# Nanobody design against a bacterial four helix bundle protein

Target, a bacterial four helix bundle protein: MKIEKFEDLISWQESRKLNKSIYELTNSFILKDRDLSQQIRRASVSVMANIAEGFMRFGFKERKQFYTMSRSSLSELKSHFYIVLDLKLINQSDFDLIIQQIDIVGKLLSGMIRSIARYH

Starting nanobody, numbered sequentially: QVQLVESGGGSVQAGGSLRLSCAASGQTSSLNRMGWFRQAPGKEREGVAALGTSSGRTYYADSVKGRFTVSLDNAKNTVYLQMNSLKPEDTALYYCAAERLELSGDSDYLIEVYWGQGTQVTVSA

Backbone model:
């Protein structure tokens, strides 16, 4: 299958699933901590957006830059979820599932960055 | 395998125009994007303009928007770069590039890039 648009990217598709999961989880505690919930949502949206933006660039340096920004936002998101766990805003089972989704996207981003780096 | 052959480079005065051509041969039906990079002395190679081979979607670096136009002749498997209103800053070795992107499943996509040998563009003040 030919990759022609950012919607064809597995990393983007997985980041979309992650974003949906994050909005569902943060709905359950946003009234208890609005600032944390908003920061989590902002980071999640940035993961998704930076994957799309990177694909739309032709230069390899520019692509790597956006994918690296996406990976940075993903790390921020993961860090925030440890706070969510410590405050008992979600249970361990939901925490483990969201971390697994985060790690899937992170693996895909690292693979894309390595593939592009060969041609820098 | 894909081979790319550029032509059309040369010297021109500022404000002038040049048209670069890049003829592609070999396994061209699977290419995703074709376009142009450039490298000026002492600088890294940068993307200039490109288009998707099926979608026709174009990309332009900010420094060339409104002055450069990329196009594709599918019948000839040839990508063109029309360069108008040239500036001394456009002086560089221009490379045709073609990309093949394949889904990997485990690492999203693998990229294979084919390069031409480059054609010199020199713009005098």
């Amino acid at each position: 299958m030919k990759i022609e648009k950012f919607e064809d990217l597995i990393s983007w598709q997985e980041s979309r699933k992650l974003n949906k999961s994050i909005y569902e989880l943060t709905n359950s505690f946003i009234l208890k901590d609005r600032d944390l919930s908003q920061q989590i949502r902002r980071a999640s949206v940035s993961v998704m957006a930076n994957i799309a933006e990177g694909f739309m660039r032709f230069g390899f340096k520019e692509r790597k830059q956006f994918y690296t920004m996406s990976r940075s936002s993903l790390s921020e998101l993961k860090s925030h979820f440890y706070i969510v766990l410590d405050l008992k805003l979600i249970n361990q089972s939901d925490f483990d599932l969201i971390i697994q989704q985060i790690d899937i996207v992170g693996k895909l981003l690292s693979g894309m960055i390595r593939s592009i780096a060969r041609y820098h | 395998q894909v081979q790319l052959v550029e032509s059309g480079g040369g010297s021109v005065q500022a404000g002038g125009s040049l048209r670069l051509s890049c003829a592609a041969s070999g396994q061209t039906s699977s290419l995703n994007r074709m376009g142009w990079f450039r490298q000026a002395p002492g600088k890294e190679r940068e993307g200039v303009a490109a288009l998707g081979t099926s979608s026709g979607r174009t990309y332009y670096a900010d420094s060339v928007k409104g002055r450069f136009t990329v196009s594709l002749d599918n019948a000839k498997n040839t990508v063109y770069l029309q360069m108008n209103s040239l500036k001394p800053e456009d002086t560089a070795l221009y490379y045709c590039a073609a990309e093949r992107l394949e889904l990997s499943g485990d690492s999203d996509y693998l990229i294979e890039v084919y390069w031409g040998q480059g054609t010199q563009v020199t713009v005098s003040a």

All structures and binding outcomes here were computed, not measured.

## CDR3 and the target's N-terminal region

According to the prediction, the D108L/E112S variant bound far worse than the starting design. Binder Asp108 had nestled against target Leu9, Ile10, Ser11 and Met112, hydrogen-bonding to Ile10 and Ser11, while Glu112 only grazed the target. The variant could not be placed reliably. Leucine's inability to form side-chain hydrogen bonds was a plausible cause.

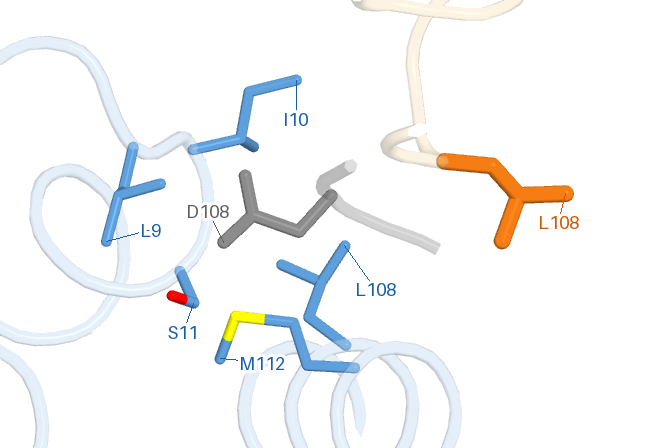
D108L laid onto the earlier pose, with the old side chain gray, the new one orange, and target residues including Ile10 and Ser11 blue. Each close-up shows one of several predicted models, with close polar atoms joined by dashes; the text goes by what most predictions agree on, which may be fewer bonds.

With S29A/S30N/R33G/L101G, predicted binding came out far weaker than for the starting design, with no dependable pose. Binder Arg33 had hydrogen-bonded to the backbone of target Phe55 and Arg57, and Leu101 had rested on target Ile3 and Phe55. Removing those side chains probably mattered more than replacing the peripheral serines.

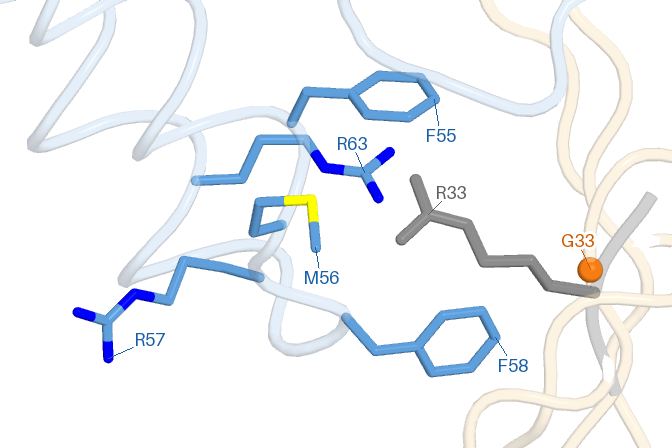
R33G beside target Phe55, Arg57 and Arg63.

Modeled next, L101M/L103Q/I111L appeared to enhance binding and became the current lead. Binder Met101 and Gln103 retained packing on target Ile3 and added backbone-to-backbone hydrogen bonds with target Ile3 and Met1, respectively. Gln103 also bonded to the target's Ile10 backbone, and Leu111 newly reached target Ile116 and Arg118. Together these gains seemed to outweigh a lost bond from binder Tyr109 to target Tyr67.

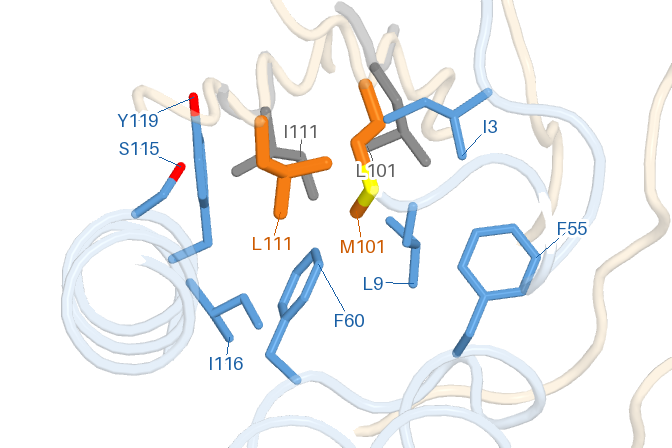
I111L and L101M among target Ile3, Phe55, Phe60 and Ile116.

## The Arg63 region and the flanking loops

Carrying S30N/A50V/E99R/L110I, the binder was predicted to bind far less readily than the current lead and had no credible pose. Binder Glu99 had formed a salt bridge with target Arg63, so arginine probably introduced repulsion. Valine may also have crowded target Phe58, where binder Ala50 had fitted.

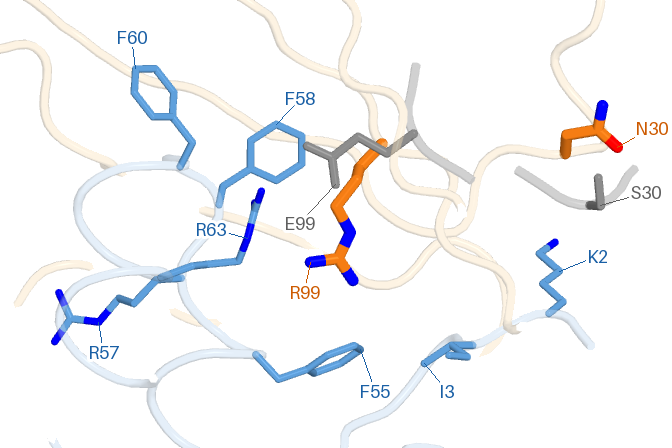
E99R and S30N with target Lys2, Phe58 and Arg63.

Introduced into the binder, N32P/R33Y/D106S severely compromised predicted affinity. Pro32 lay against target Glu4 but lacked Asn32's hydrogen bond to the target's Ile3 backbone, and neighboring Leu31 lost its bond to target Lys2. Tyr33 gained packing on target Phe55 and Phe58 but dropped the bond to target Arg57. The added packing apparently could not replace CDR1's hydrogen bonds.

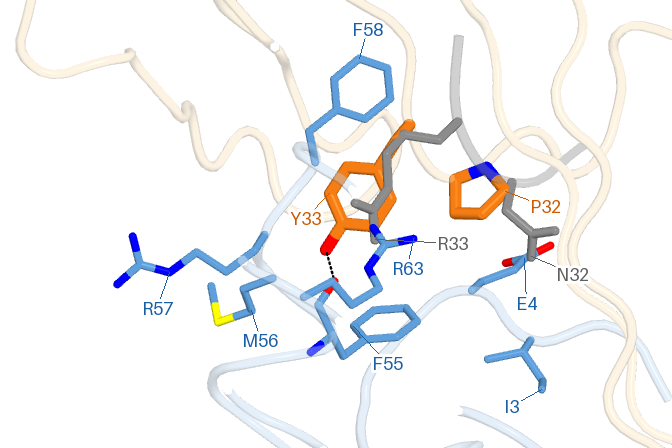
R33Y and N32P near target Ile3, Glu4, Phe55 and Phe58.

Under L31F/Y109K, computed affinity hardly moved, and the current lead was kept. Phe31 preserved the backbone bond to target Lys2. Lys109 gave up tyrosine's packing on target Ile3, Leu9 and Met112, but new contacts elsewhere, including a salt bridge from binder Asp108 to target Arg114, may have compensated.

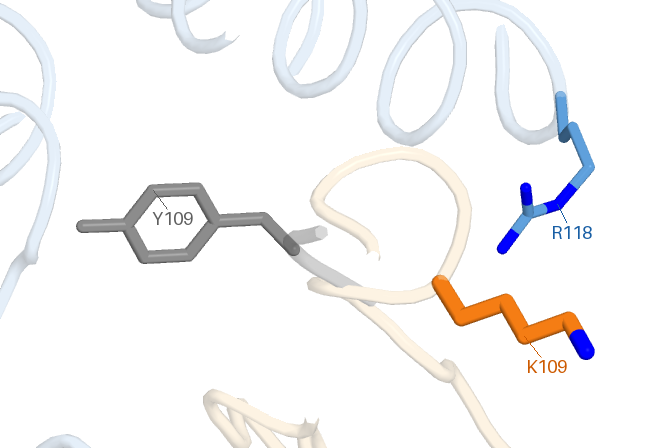
Y109K near target Arg118, with the old binder laid onto the new pose.

The prediction had N32S/E102R/D106Y/S107G binding better than the current lead, which it replaced. Whereas Asp106 had made no stable contact, Tyr106 lay against target Ile10, Glu14 and Leu108 and hydrogen-bonded to Glu14. Ser32 kept the bond to target Ile3, and binder Arg57 gained a salt bridge with target Glu7. Either gain could have helped, but no change was tested alone.

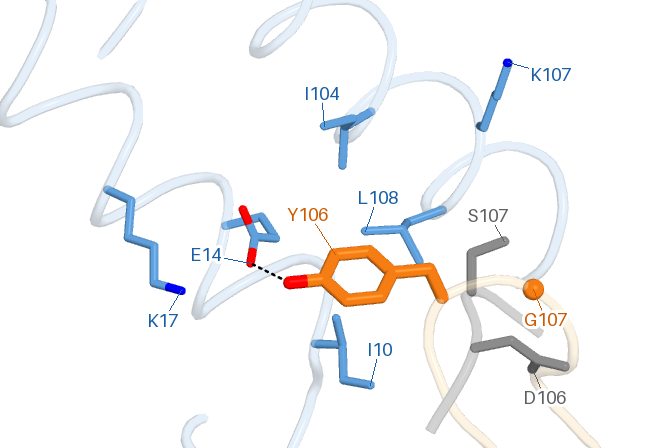
D106Y and S107G near target Ile10, Glu14 and Leu108.

With Y59D/E99G, modeled binding came out far weaker, and no reliable pose emerged. Binder Tyr59 had covered target Met56, while Glu99 had touched target Phe58 and paired with Arg63. Losing nonpolar cover and a charge partner together probably undermined this patch.

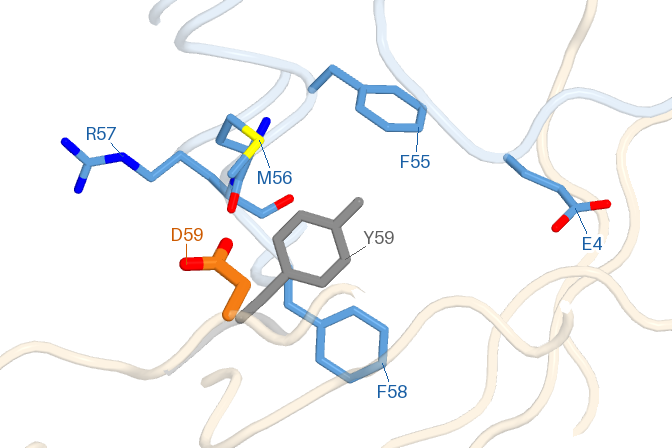
Y59D laid onto the earlier pose, near target Met56 and Phe58.

When R33Y/S55T/L110I was modeled, it appeared to impair binding. Tyr33 traded arginine's hydrogen bond to the target's Phe55 backbone for packing on Phe55 and Phe58, and the salt bridge to target Glu7 disappeared. The other changed residues stayed marginal. This again suggested that arginine suited binder position 33, despite the like charge of target Arg63 nearby.

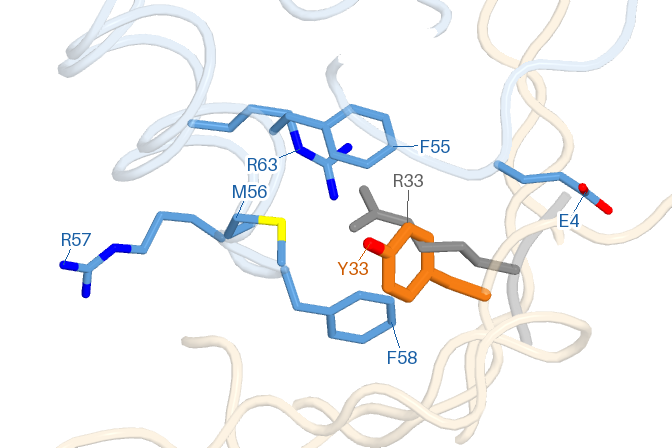
R33Y beside target Phe55, Phe58 and Arg63.

## The C-terminal helix and the Phe58–Phe60 patch

Bearing Y106F/V113E, the binder was expected to bind far less readily. Without a hydroxyl, Phe106 lost the bond to target Glu14 and settled on target Ile104 and Leu108. Glu113 still lay against target Phe60 and Tyr119 but lost valine's backbone bond to Tyr119. Placing a carboxylate on that aromatic surface was probably costly.

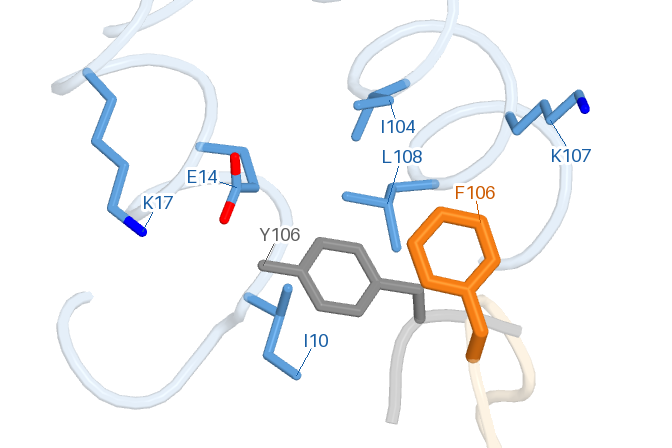
Y106F with target Ile10, Glu14, Ile104 and Leu108.

Introducing Y106F/L111I gave a lower predicted affinity than the current lead's. Phe106 made no lasting contact. Ile111 kept target Phe60 and Tyr119 but lost Ile116 and the backbone bonds to Ser115 and Arg118, suggesting that leucine's shape fitted better. Since the previous variant shared Y106F, its steeper fall pointed toward V113E.

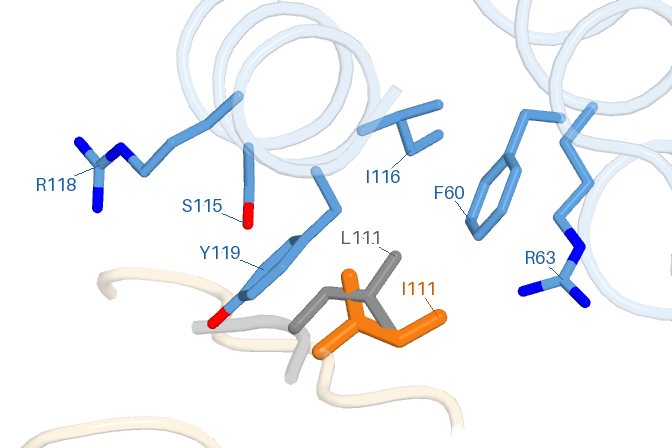
L111I among target Phe60, Ile116 and Tyr119.

Under G35Y/E99D, computed affinity moved sharply downward. Asp99 kept the salt bridge with target Arg63 but no longer reached Phe58, while Tyr35 contacted both target residues. The bridge to target Glu7 was lost. These contacts did not explain so large a drop, although crowding at the former glycine was possible.

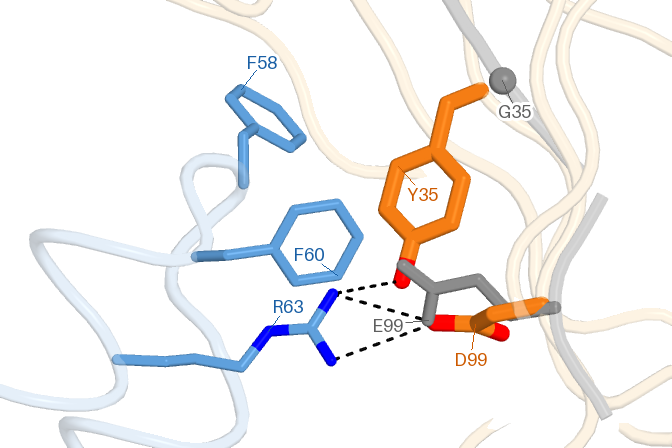
E99D and G35Y with target Phe58, Phe60 and Arg63.

According to the prediction, S54N/Y109F/L111G bound worse than the current lead. Gly111 had no side chain to lay against target Phe60, Ile116 and Tyr119. Asn54 lost serine's hydrogen bonds to target Lys2 and Glu4, and Phe109 lost touch with target Ile3. Any of these losses could have contributed.

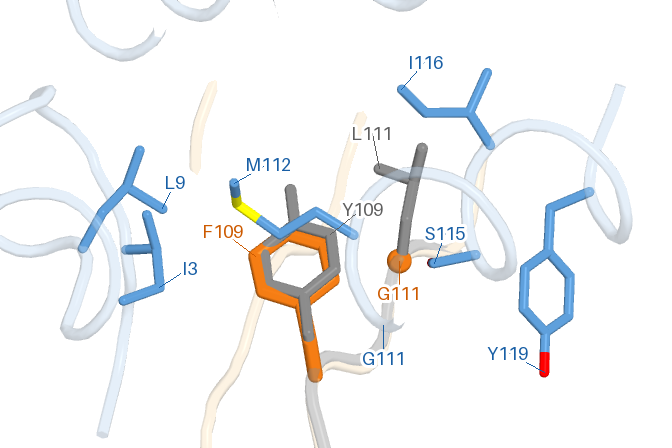
Y109F and L111G among target Ile3, Met112, Ile116 and Tyr119.

With G105A/L110S, predicted binding came out stronger, and this variant became the current lead. Both positions only brushed the target before and after. The backbone bond to target Ser115 passed from binder Leu111 to Tyr109. Direct contacts did not explain the gain; alanine may have steadied the loop, and serine may have suited an exposed site.

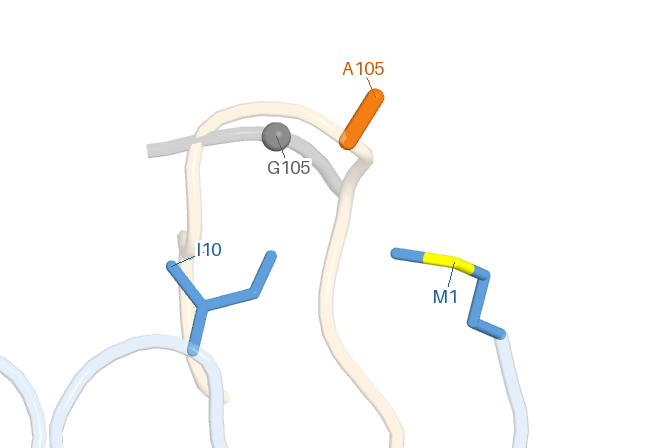
G105A near target Met1 and Ile10.

## The central patch and its rim

In the model, L31Y/G35E/A50I/S104Q appeared to impair binding greatly. Glu35 formed a salt bridge with target Arg63 and Ile50 stayed on target Phe58, but binder Phe37 and Glu99 both lost that ring. Tyr31 also lost the backbone bond to target Lys2. Larger residues at binder positions 35 and 50 may have disturbed the fit around Phe58.

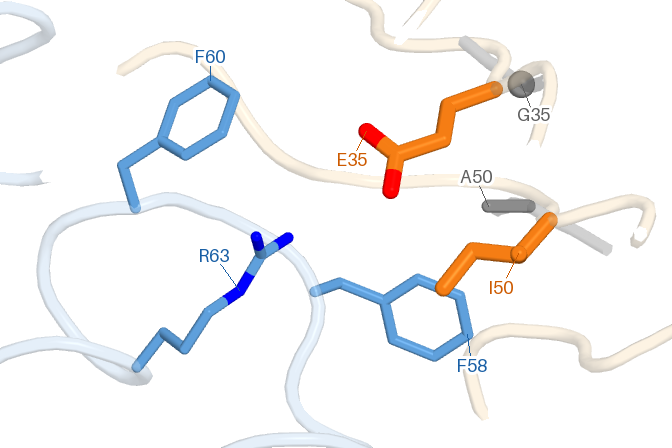
A50I and G35E with target Phe58, Phe60 and Arg63.

Carrying S32D/R57Q/Y106F/Y109H, the binder was predicted to bind about as before, so the current lead stood. Gln57 lost the bridge to target Glu7, and His109 kept target Met112 and Ser115 but left Ile3 and Leu9. CDR3's backbone pairing with target Met1 and Ile3 also went, perhaps offset by new packing from binder Asp32 and Arg33. Tyr106 was already marginal in the current lead, so it had little to lose.

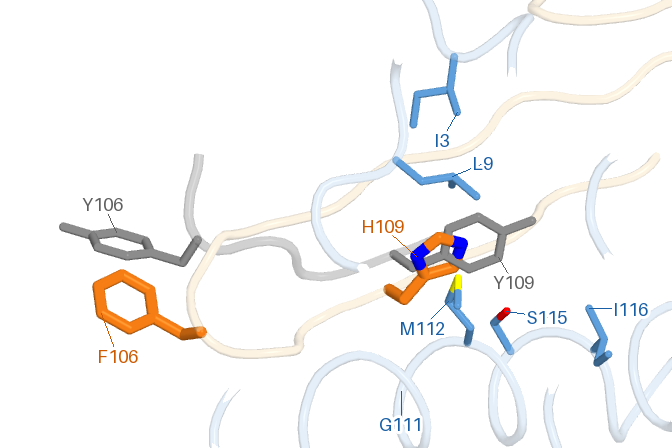
Y109H and Y106F with target Ile3, Leu9, Met112 and Ser115.

Once introduced, G35W/E99K/M101V/R102L gave a greatly reduced predicted affinity and no trustworthy pose. Lys99 reversed the charge that had paired with target Arg63, Trp35 added bulk where glycine had skirted target Phe58, and Val101 shortened a side chain that had reached target Ile3 and Phe55. Their effects could not be separated.

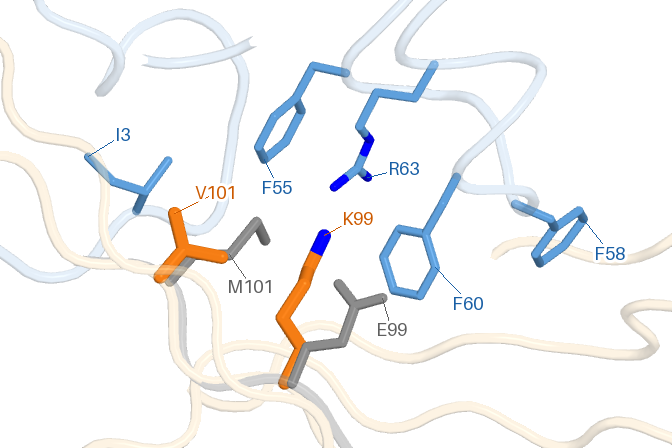
M101V and E99K with target Ile3, Phe55 and Arg63.

Under Y59M/E99F, modeled affinity moved downward. Met59 touched target Met56 and Phe58, and Phe99 found target Phe60, but the Arg63 salt bridge was gone. Binder Met101 and Leu111 also lost packing on target Ile3 and Phe60, respectively. New nonpolar contact apparently did not repay these losses.

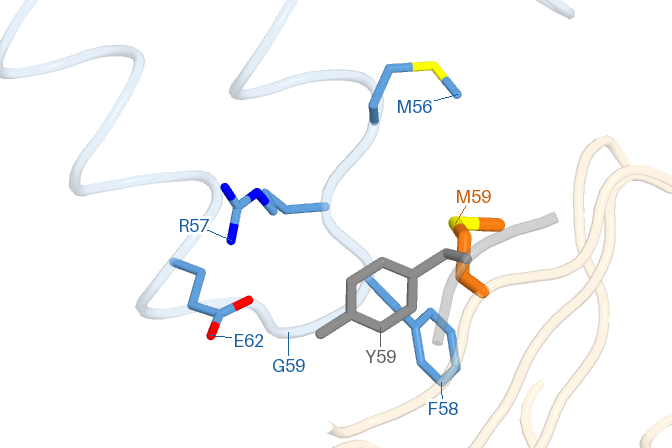
Y59M beside target Met56 and Phe58.

## The whole interface

The best design combined L101M/L103Q/I111L, N32S/E102R/D106Y/S107G and G105A/L110S. It was predicted to bind far better than the starting nanobody, with a confidently modeled interface.

Final sequence: QVQLVESGGGSVQAGGSLRLSCAASGQTSSLSRMGWFRQAPGKEREGVAALGTSSGRTYYADSVKGRFTVSLDNAKNTVYLQMNSLKPEDTALYYCAAERMRQSAYGDYSLEVYWGQGTQVTVSA

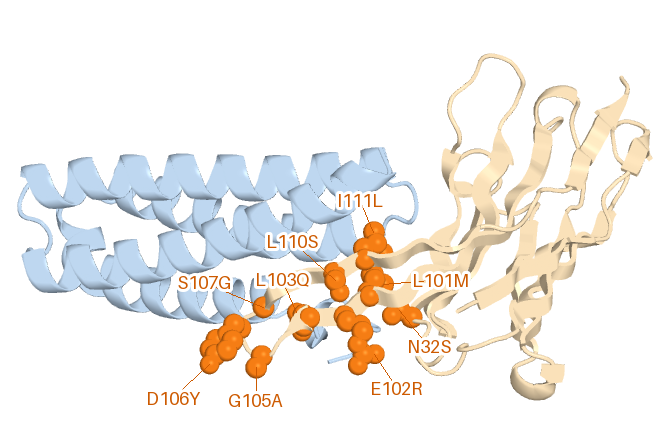
The final complex, with the target pale blue, the binder pale orange and side chains that differ from the start as orange spheres.

The predictions favored hydrophobic cover for target Phe58, Phe60 and Tyr119, supplied by binder Phe37, Ala50, Leu111, Val113 and Trp115, with Glu99 alongside to pair with target Arg63. At the target's N-terminal end they favored flexible Met101 and polar Gln103, which combined packing with backbone hydrogen bonds, and small polar residues at binder positions 32 and 54. Binder Arg33 bonded to the target's Phe55 backbone, and Tyr59 covered target Met56. Binder positions 57, 106 and 109 seemed more tolerant, depending on the accompanying changes.

The predictions disfavored variants that replaced binder Glu99 or Arg33, enlarged Gly35 or Ala50, or put proline at 32, glycine at 111 or a negative charge at 113. Because every variant carried several changes, these preferences remained inferences, best supported where a pattern recurred, as at Glu99.